# Redesigning an antibody against an Aeropyrum camini thioredoxin

The target is thiol-disulfide isomerase and thioredoxin from Aeropyrum camini: MDGRMTKIVTAKDVKDVLRELDSSKKVVIDFWSPYCKPCEIIDKILLQLIESGECKDMTIIKVNAVETPEAILTFSVLGLPTLILYEDGKEKARFYGAKDVEEIKEMLKC

The starting antibody Fv, with its heavy chain (HC) and light chain (LC) each numbered sequentially: VH: EVKLVESGGGLVKPGGSLKLSCTASGITLKRYAMSWVRQIPEKRLEWVASIKINGRTYYPDSVKGRFTISRDNVRNILYLQMSSLRSEDTALYYCARLTNKAYWGQGTLVTVSS VL: DIVMTQAAFSNPVTLGTSASISCRSTKSVYSFDGTIFLYWYLQKPGQSPQLLIYQGSKRASGVPDRFSSSGSGTDFTLRISRVEAEDVGVYYCAQLSVRSDTFGGGTKLEIK

This is the structural model for those sequences.
């Protein structure tokens, strides 16, 4: 995918996240785990916003906290679900906990 | 190859101040959580400061309010500003990345003595 | 605050035999999602510490498989099979977290 399309990538380690922060203008880091029921709701809302075209021109990086726990320490994640918005390599916002579709749209500047 | 080199240690009187530096090569400091850890020779390791990639900082109660960790992202240098120094702060101070790919410098010695 | 406790010395071991080093914490080292933030470091004489084990049981790069760590909750054991002379040093357990890092007092490995 090129940088004009929204893409979803799955991180295998913290350097996968750092690589996307270097190469993409708008990045959303989605911290989740298999044991996190509210994470399923957030993930569905994100997919809905991408499929509808309401949120575009971004990279969504999914980080499984169980498989990539160094990222928890690196990005100061205190709980799940956590979404972190980066623009031009800088953290612009972060949000913890359950959110509805309108709250997520506002957070991501969609 | 990653290399962390600490400097700025020395002899200082109680109540004094020092600023330690950690110059890094082979690693971009702003991309990782970085820490200062100290050790009295043949004694335990004690964590004293961390800075996360978004700039948040954390300290144990033993140094909170007296020590400040900071980072110069352009020059790739990690700092520890120490003030109100006490004799119990005498230690070898390491600059480190502690997590899954850990790197430690060789340390810089701080001696607080009257 | 979490406290990590280790005995200052291991039981002395003969080269080629196994050693065990215990680490106990006053609180669980599990993160909010069940991840284990327990780490082991070795400090050889005159050297800086080096990482042996991360995330409870995973070996760091270059660490031989004769090093292993097991346990749960608050009790962890580092085992060293077939101890070699190069294994001499002080072994530290640590709990890393977002807000703090805490090291144990270190256990010196003794060889007879």
């Amino acid at each position: 995918m090129d940088g004009r399309m929204t893409k979803i990538v799955t991180a295998k380690d913290v350097k996968d996240v750092l690589r996307e922060l270097d190469s993409s203008k708008k990045v959303v880091i989605d911290f989740w785990s298999p044991y996190c029921k509210p994470c399923e709701i957030i993930d569905k809302i994100l997919l809905q916003l991408i499929e509808s075209g309401e949120c575009k021109d971004m990279t969504i990086i999914k980080v499984n906290a169980v498989e990539t726990p160094e990222a928890i320490l690196t990005f100061s994640v205190l709980g799940l679900p956590t979404l972190i918005l980066y623009e031009d390599g800088k953290e612009k916002a972060r949000f913890y906990g359950a959110k509805d579709v309108e709250e997520i749209k506002e957070m991501l500047k969609c | 190859e990653v290399k962390l080199v600490e400097s700025g240690g020395g002899l200082v009187k109680p109540g004094g101040s020092l600023k330690l530096s950690c110059t890094a090569s082979g690693i971009t400091l702003k991309r990782y959580a970085m820490s200062w850890v100290r050790q009295i020779p043949e004694k335990r390791l004690e964590w004293v400061a961390s800075i996360k990639i978004n700039g948040r900082t954390y300290y144990p109660d033993s140094v909170k309010g007296r020590f400040t960790i900071s980072r110069d992202n352009v020059r790739n240098i990690l700092y520890l500003q120490m003030s109100s120094l006490r004799s119990e702060d005498t230690a070898l101070y390491y600059c480190a990345r502690l997590t899954n790919k850990a790197y430690w410098g060789q340390g810089t010695l701080v001696t607080v003595s009257s | 605050d979490i406290v990590m406790t280790q005995a200052a010395f291991s039981n002395p071991v003969t080269l080629g035999t196994s050693a065990s080093i215990s680490c106990r914490s006053t609180k669980s080292v599990y993160s909010f999602d069940g991840t284990i933030f327990l780490y082991w470091y070795l400090q050889k004489p005159g050297q800086s510490p080096q990482l042996l084990i991360y995330q409870g049981s995973k070996r760091a790069s270059g660490v031989p498989d004769r090093f292993s760590s097991s346990g749960s909750g608050t009790d962890f054991t580092l085992r060293i099979s077939r101890v070699e002379a190069e294994d001499v040093g002080v072994y530290y357990c640590a709990q890393l977290s977002v807000r703090s890092d805490t090291f144990g007092g270190g256990t010196k490995l003794e060889i007879k």

Every structure and outcome here comes from computer predictions rather than measurement.

Mutant 1. In our computational screen, HC I53V is predicted to leave binding about unchanged from the starting design, our first baseline. Ile53, in CDR-H2, rests against target Thr74 and Phe75. The shorter valine gives up Phe75 but adds a backbone hydrogen bond with Thr74, while LC Asp33 loses its hydrogen bond to target Val66. These shifts may cancel out, and isoleucine stays.

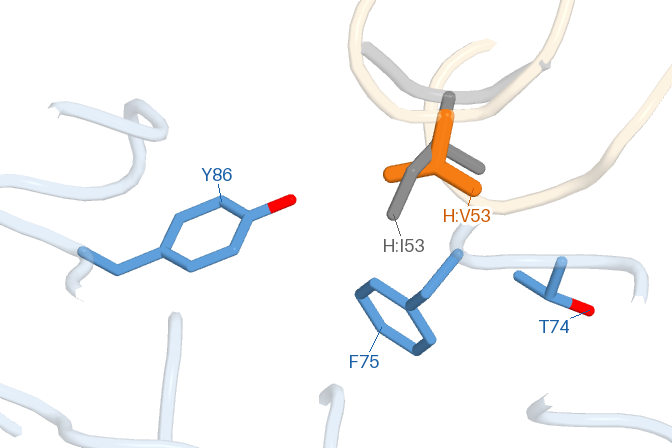
HC I53V, with the old side chain in gray, the new one in orange, and target Thr74, Phe75 and Tyr86 in blue. In every panel, a dashed line is a polar contact in that particular model; the discussion ignores those that don't recur across predictions.

Mutant 2. According to the structural model, LC F37V decreases binding to the target. Phe37, in CDR-L1, covers a hydrophobic patch formed by target Pro69, Ile72 and Leu73. Valine is probably too short to do the same, although the mutant cannot be placed reliably enough to read its contacts. The baseline keeps phenylalanine.

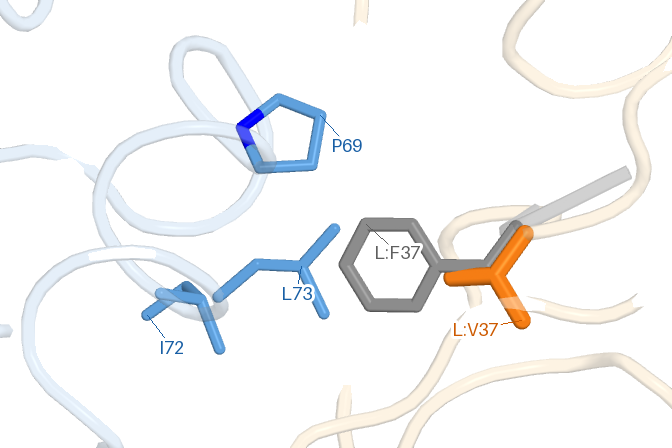
LC F37V beside target Pro69, Ile72 and Leu73.

Mutant 3. Once LC F32A is made, the predicted interaction is severely undermined. The ring of Phe32, also in CDR-L1, lies against target Ile72 and the loop of Val77, Leu78, Gly79 and Leu80. The alanine mutant yields no trustworthy arrangement of the complex, but a methyl group would presumably leave much of this nonpolar surface uncovered. Phe32 stays.

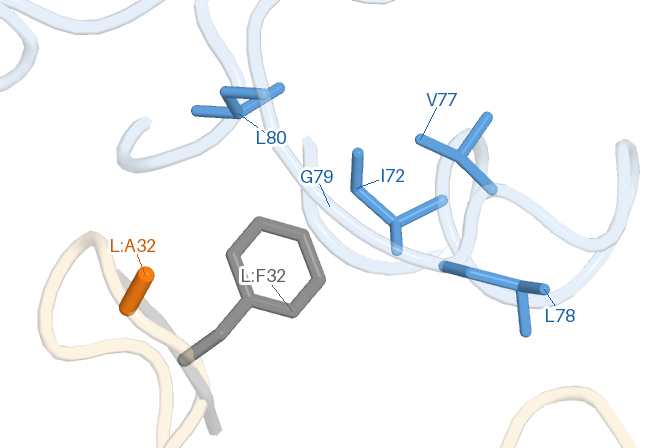
LC F32A with target Ile72 and Val77 through Leu80.

Mutant 4. With LC D33A, the binder is expected to hold the target far more firmly. In CDR-L1, Asp33 contacts target Ala65 and Val66 and hydrogen-bonds to the Val66 backbone, whereas alanine keeps only the Ala65 contact. Nearby, LC Phe32 trades target Val77 for Ala65, and LC Phe37 loses target Ile72. Holding a charge against nonpolar residues probably costs more than the hydrogen bond repays. This becomes the baseline.

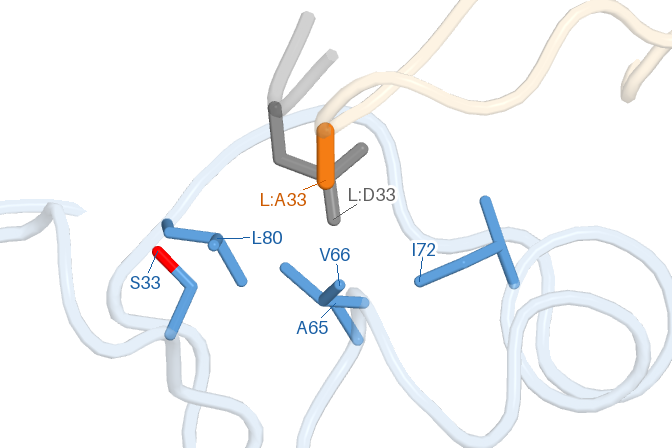
LC D33A among target Ser33, Ala65, Val66, Ile72 and Leu80.

Mutant 5. For LC G56V, computed binding is essentially steady. Neither glycine nor valine makes a lasting contact with the target from this CDR-L2 position, which likely explains why the added bulk matters so little. The replacement is not kept.

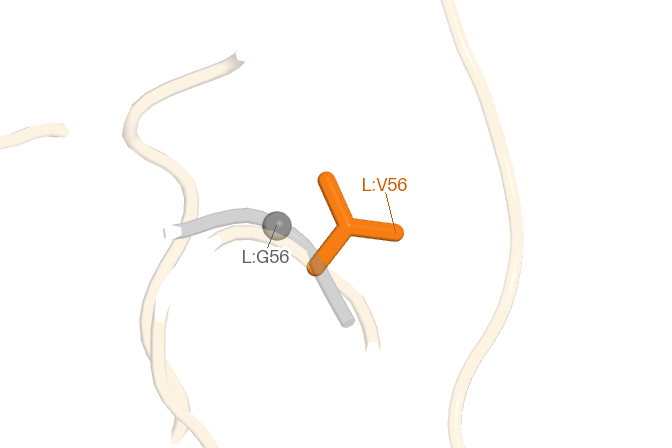
LC G56V, with no target residue close enough to draw.

Mutant 6. Our screen predicts that LC T35M weakens binding sharply. Thr35, in CDR-L1, sits against target Pro69, while the longer methionine reaches Val66 instead. LC Ala33 loses target Ala65, and HC Asn100 loses a hydrogen bond to target Glu70, though HC Ile53 gains a backbone one with Thr74. The longer side chain seems to disturb the fit of both chains, and threonine stays.

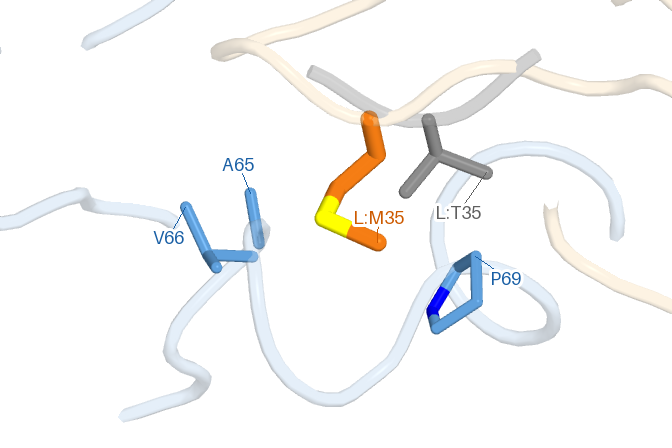
LC T35M near target Ala65, Val66 and Pro69.

Mutant 7. According to the model, HC N54I greatly decreases binding. Asn54, in CDR-H2, lies against Glu91 on a target strand and hydrogen-bonds to it. Isoleucine only grazes target Tyr86, Glu91 and Arg94. Its side chain cannot donate a hydrogen bond, which probably makes it a poor partner for this charged patch. The baseline stands.

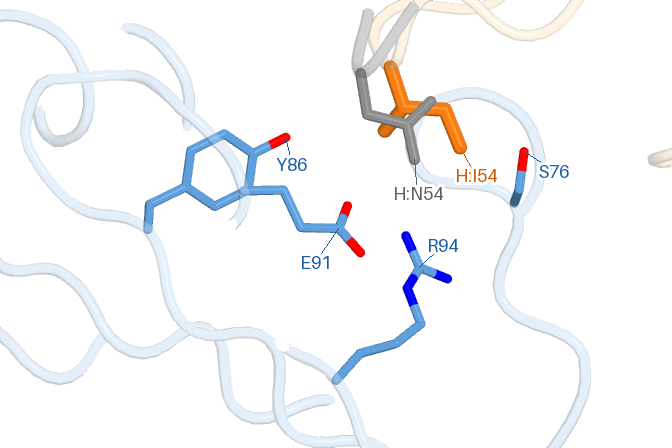
HC N54I with target Ser76, Tyr86, Glu91 and Arg94.

Mutant 8. Once HC A33L/T99L and LC S97A are made, the modelled interaction is strengthened. In CDR-H1, Leu33 reaches target Leu73, where alanine had no stable contact. In CDR-H3, Leu99 gives up threonine's hydrogen bond to target Glu70 but stays against it and also meets Leu73. LC position 97, in CDR-L3, only brushes Leu73 before and after. Elsewhere, HC Tyr58 gains a hydrogen bond to target Ser76, and HC Arg31 loses target Leu18. Burying Leu73 is a plausible cause, though no single replacement can be credited. All three enter the baseline.

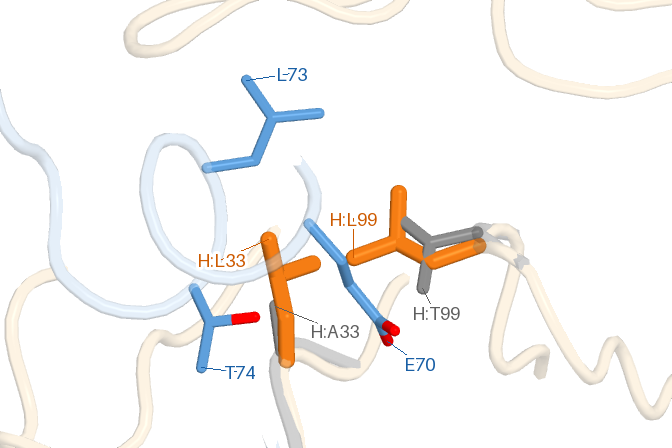
HC A33L/T99L beside target Glu70, Leu73 and Thr74.

Mutant 9. With HC I53F, the binder is predicted to hold the target much less firmly. Isoleucine touches target Thr74 and Phe75. Phenylalanine leaves Thr74 and spreads across Leu18, Leu21, Phe75 and Tyr86, while HC Arg31 regains Leu18. These added contacts do not explain the loss, but since valine is tolerated, the ring may be too bulky. Isoleucine remains.

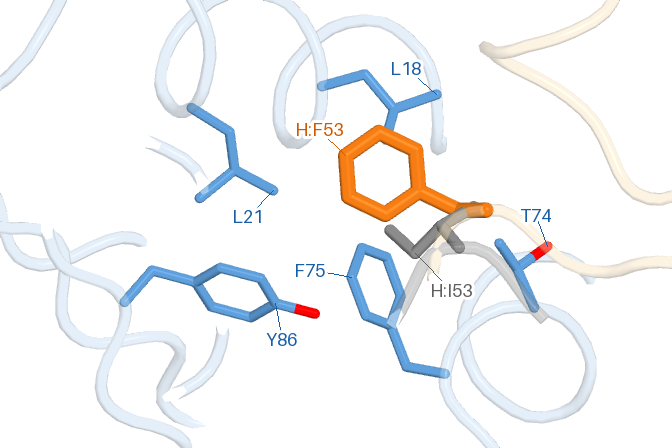
HC I53F among target Leu18, Leu21, Thr74, Phe75 and Tyr86.

Mutant 10. For HC R31H, predicted binding is roughly steady. Arg31, in CDR-H1, forms a salt bridge with Asp22 on a target helix. Histidine offers a hydrogen bond to Asp22 and a contact with target Leu18, which together may make up for the lost charge pair. The baseline retains arginine.

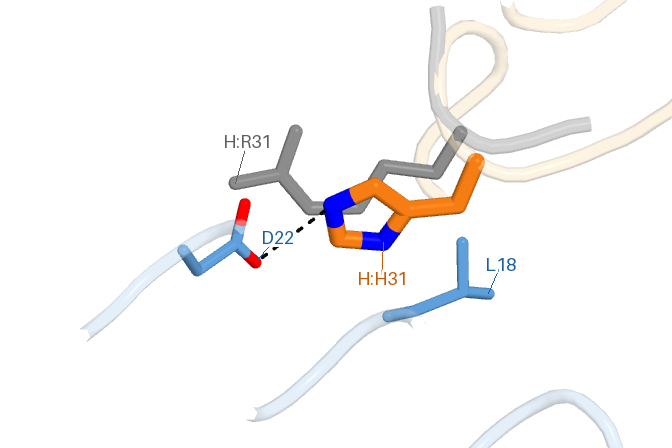
HC R31H next to target Leu18 and Asp22.

Mutant 11. In our screen, LC A33D is predicted to weaken binding greatly. In this baseline, alanine fits against target Ala65 and Val66, while the restored aspartate only skims them and Ile72. LC Phe32 shifts from target Ala65 back to Val77, and LC Phe37 regains Ile72. This mirrors mutant 4 and again suggests that the patch disfavors a carboxylate. Alanine stays.

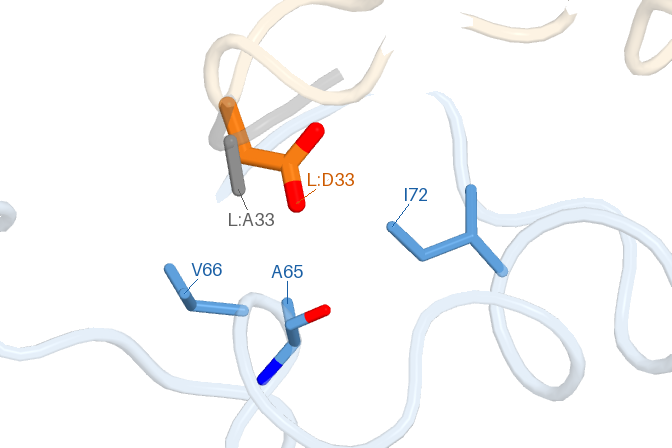
LC A33D with target Ala65, Val66 and Ile72.

Mutant 12. According to the structural model, HC Y32S increases binding. Tyr32, in CDR-H1, hardly reaches target Leu18, and serine has no consistent target contact. Its neighbor HC Arg31, however, now lies along target Leu18 and Leu21 and hydrogen-bonds to the Gly89 backbone, while HC Tyr58 loses its bond to target Ser76. Removing the ring may give the arginine room to settle. Ser32 joins the baseline.

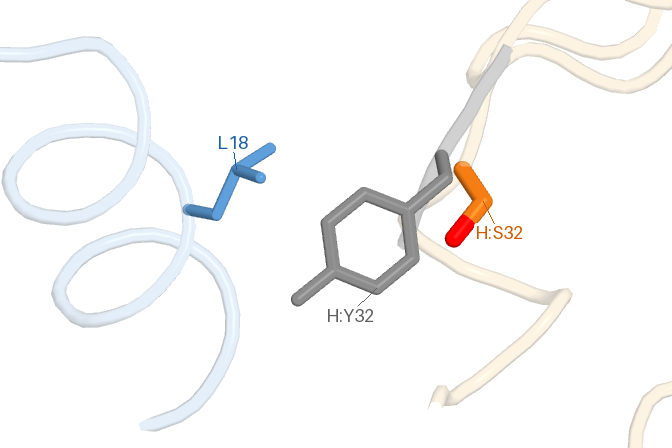
HC Y32S near target Leu18.

Mutant 13. Once HC I53V/N100S and LC G56V are made, the predicted interaction remains about as in the baseline. HC Val53 keeps target Thr74 and swaps Phe75 for Leu18, and LC Val56 again finds no regular partner. In CDR-H3, Asn100 leans on target Glu70, whereas serine hydrogen-bonds to it through both backbone and side chain. Glu70 also gains a contact from LC Phe37 and a hydrogen bond from LC Tyr39, and HC Tyr58 bonds to target Ser76 again. However, HC Arg97 loses its salt bridge to Glu70, and HC Leu99 loses target Leu73. The trade appears even, and none of the three is kept.

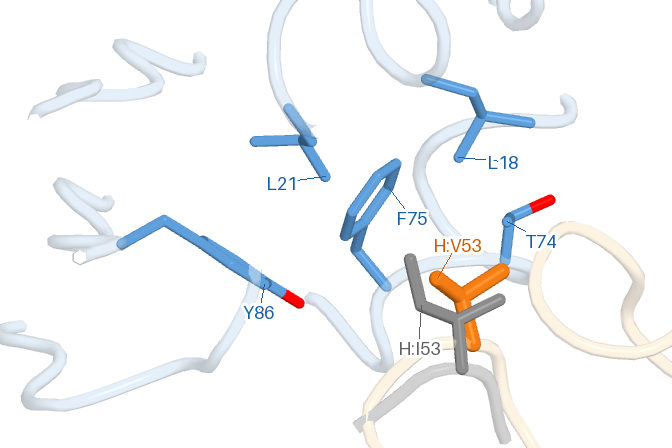
HC I53V with target Leu18, Leu21, Thr74, Phe75 and Tyr86.

Mutant 14. For HC R31Y, computed binding is lower. Tyrosine touches target Leu18 and Asp22 and hydrogen-bonds to the latter, but lacks arginine's salt bridge, Leu21 contact and bond to the Gly89 backbone. Arginine probably has more to lose now than when histidine replaced it, before HC Y32S. It stays.

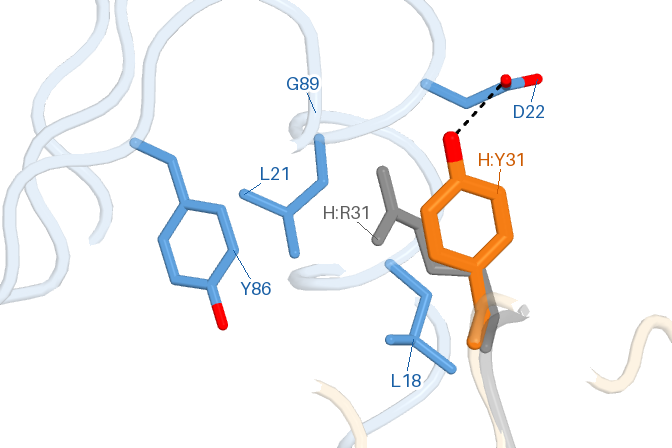
HC R31Y among target Leu18, Leu21, Asp22, Tyr86 and Gly89.

Mutant 15. With LC F32G/F37I/Y39F, the binder is expected to hold the target less firmly. In CDR-L1, the broad reach of Phe32 shrinks to glycine's faint contact with target Leu78 through Leu80. Ile37 loses target Pro69 and only brushes Leu73, as position 39 does with either ring. LC Ala33 picks up target Ile72, Gly79 and a backbone hydrogen bond with Leu78, perhaps softening the loss. HC Leu33 and Lys52 let go of target Leu73, and HC Arg56 moves away from target Arg94. Lost aromatic packing is a likely cause, though the three effects cannot be separated. The baseline stands.

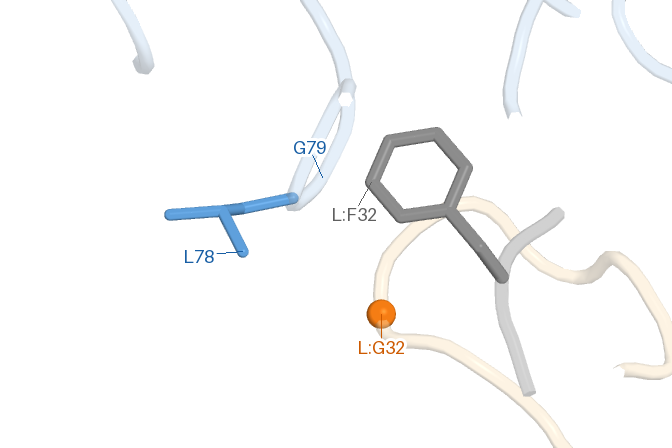
LC F32G beside target Leu78 and Gly79, with the old binder laid onto the new pose.

Mutant 16. Our screen predicts that HC I53V/R56F with LC F32V weakens binding drastically. HC Val53 keeps target Thr74 and Phe75 and adds Leu18. In CDR-H2, replacing Arg56 removes a like charge near target Arg94 but also a salt bridge to Glu91, and phenylalanine scarcely meets Ser76 and Glu91. LC Val32 retains only a glancing contact with target Ile72. Since I53V alone was neutral earlier, suspicion falls on the other two replacements. None is kept.

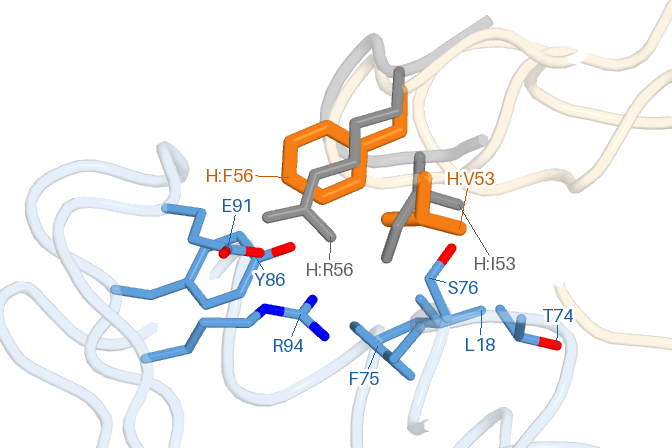
HC I53V/R56F with target Leu18, Thr74, Phe75, Ser76, Tyr86, Glu91 and Arg94.

The best design overall is mutant 12, which carries HC Y32S/A33L/T99L and LC D33A/S97A. It is predicted to bind far better than the start, with a confidently modelled interface.

Its sequence: VH: EVKLVESGGGLVKPGGSLKLSCTASGITLKRSLMSWVRQIPEKRLEWVASIKINGRTYYPDSVKGRFTISRDNVRNILYLQMSSLRSEDTALYYCARLLNKAYWGQGTLVTVSS VL: DIVMTQAAFSNPVTLGTSASISCRSTKSVYSFAGTIFLYWYLQKPGQSPQLLIYQGSKRASGVPDRFSSSGSGTDFTLRISRVEAEDVGVYYCAQLAVRSDTFGGGTKLEIK

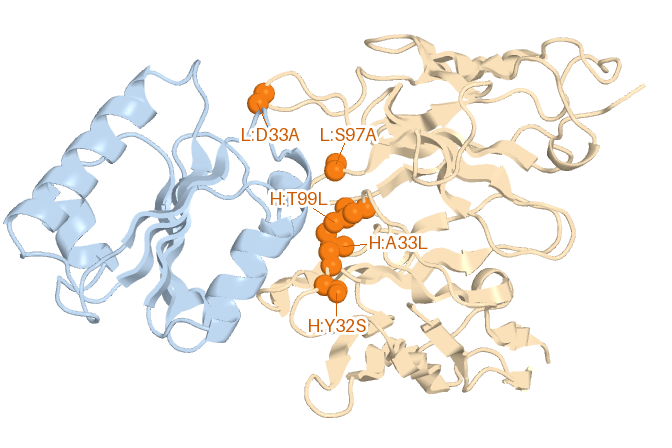
The whole final complex, with the target in pale blue, the binder in pale orange, and side chains that differ from the start as orange spheres.

Against this target, the predictions favor nonpolar cover over Pro69, Ile72, Leu73 and the loop from Leu78 to Leu80. The rings of LC Phe32 and Phe37 supply much of it, probably helped by leucines at HC 33 and 99. Nearby positions favor compact side chains: alanine at LC 33, threonine at LC 35, and isoleucine or valine at HC 53.

The target's acidic residues favor polar partners, with HC Asn54 and Arg56 at Glu91, HC Arg97 at Glu70, and HC Arg31 at Asp22, apparently aided by a small neighbor at HC 32. The predictions argue against aspartate at LC 33, shrinking either LC phenylalanine, extra bulk at LC 35 or HC 53, tyrosine at HC 31, and a hydrophobic side chain at HC 54.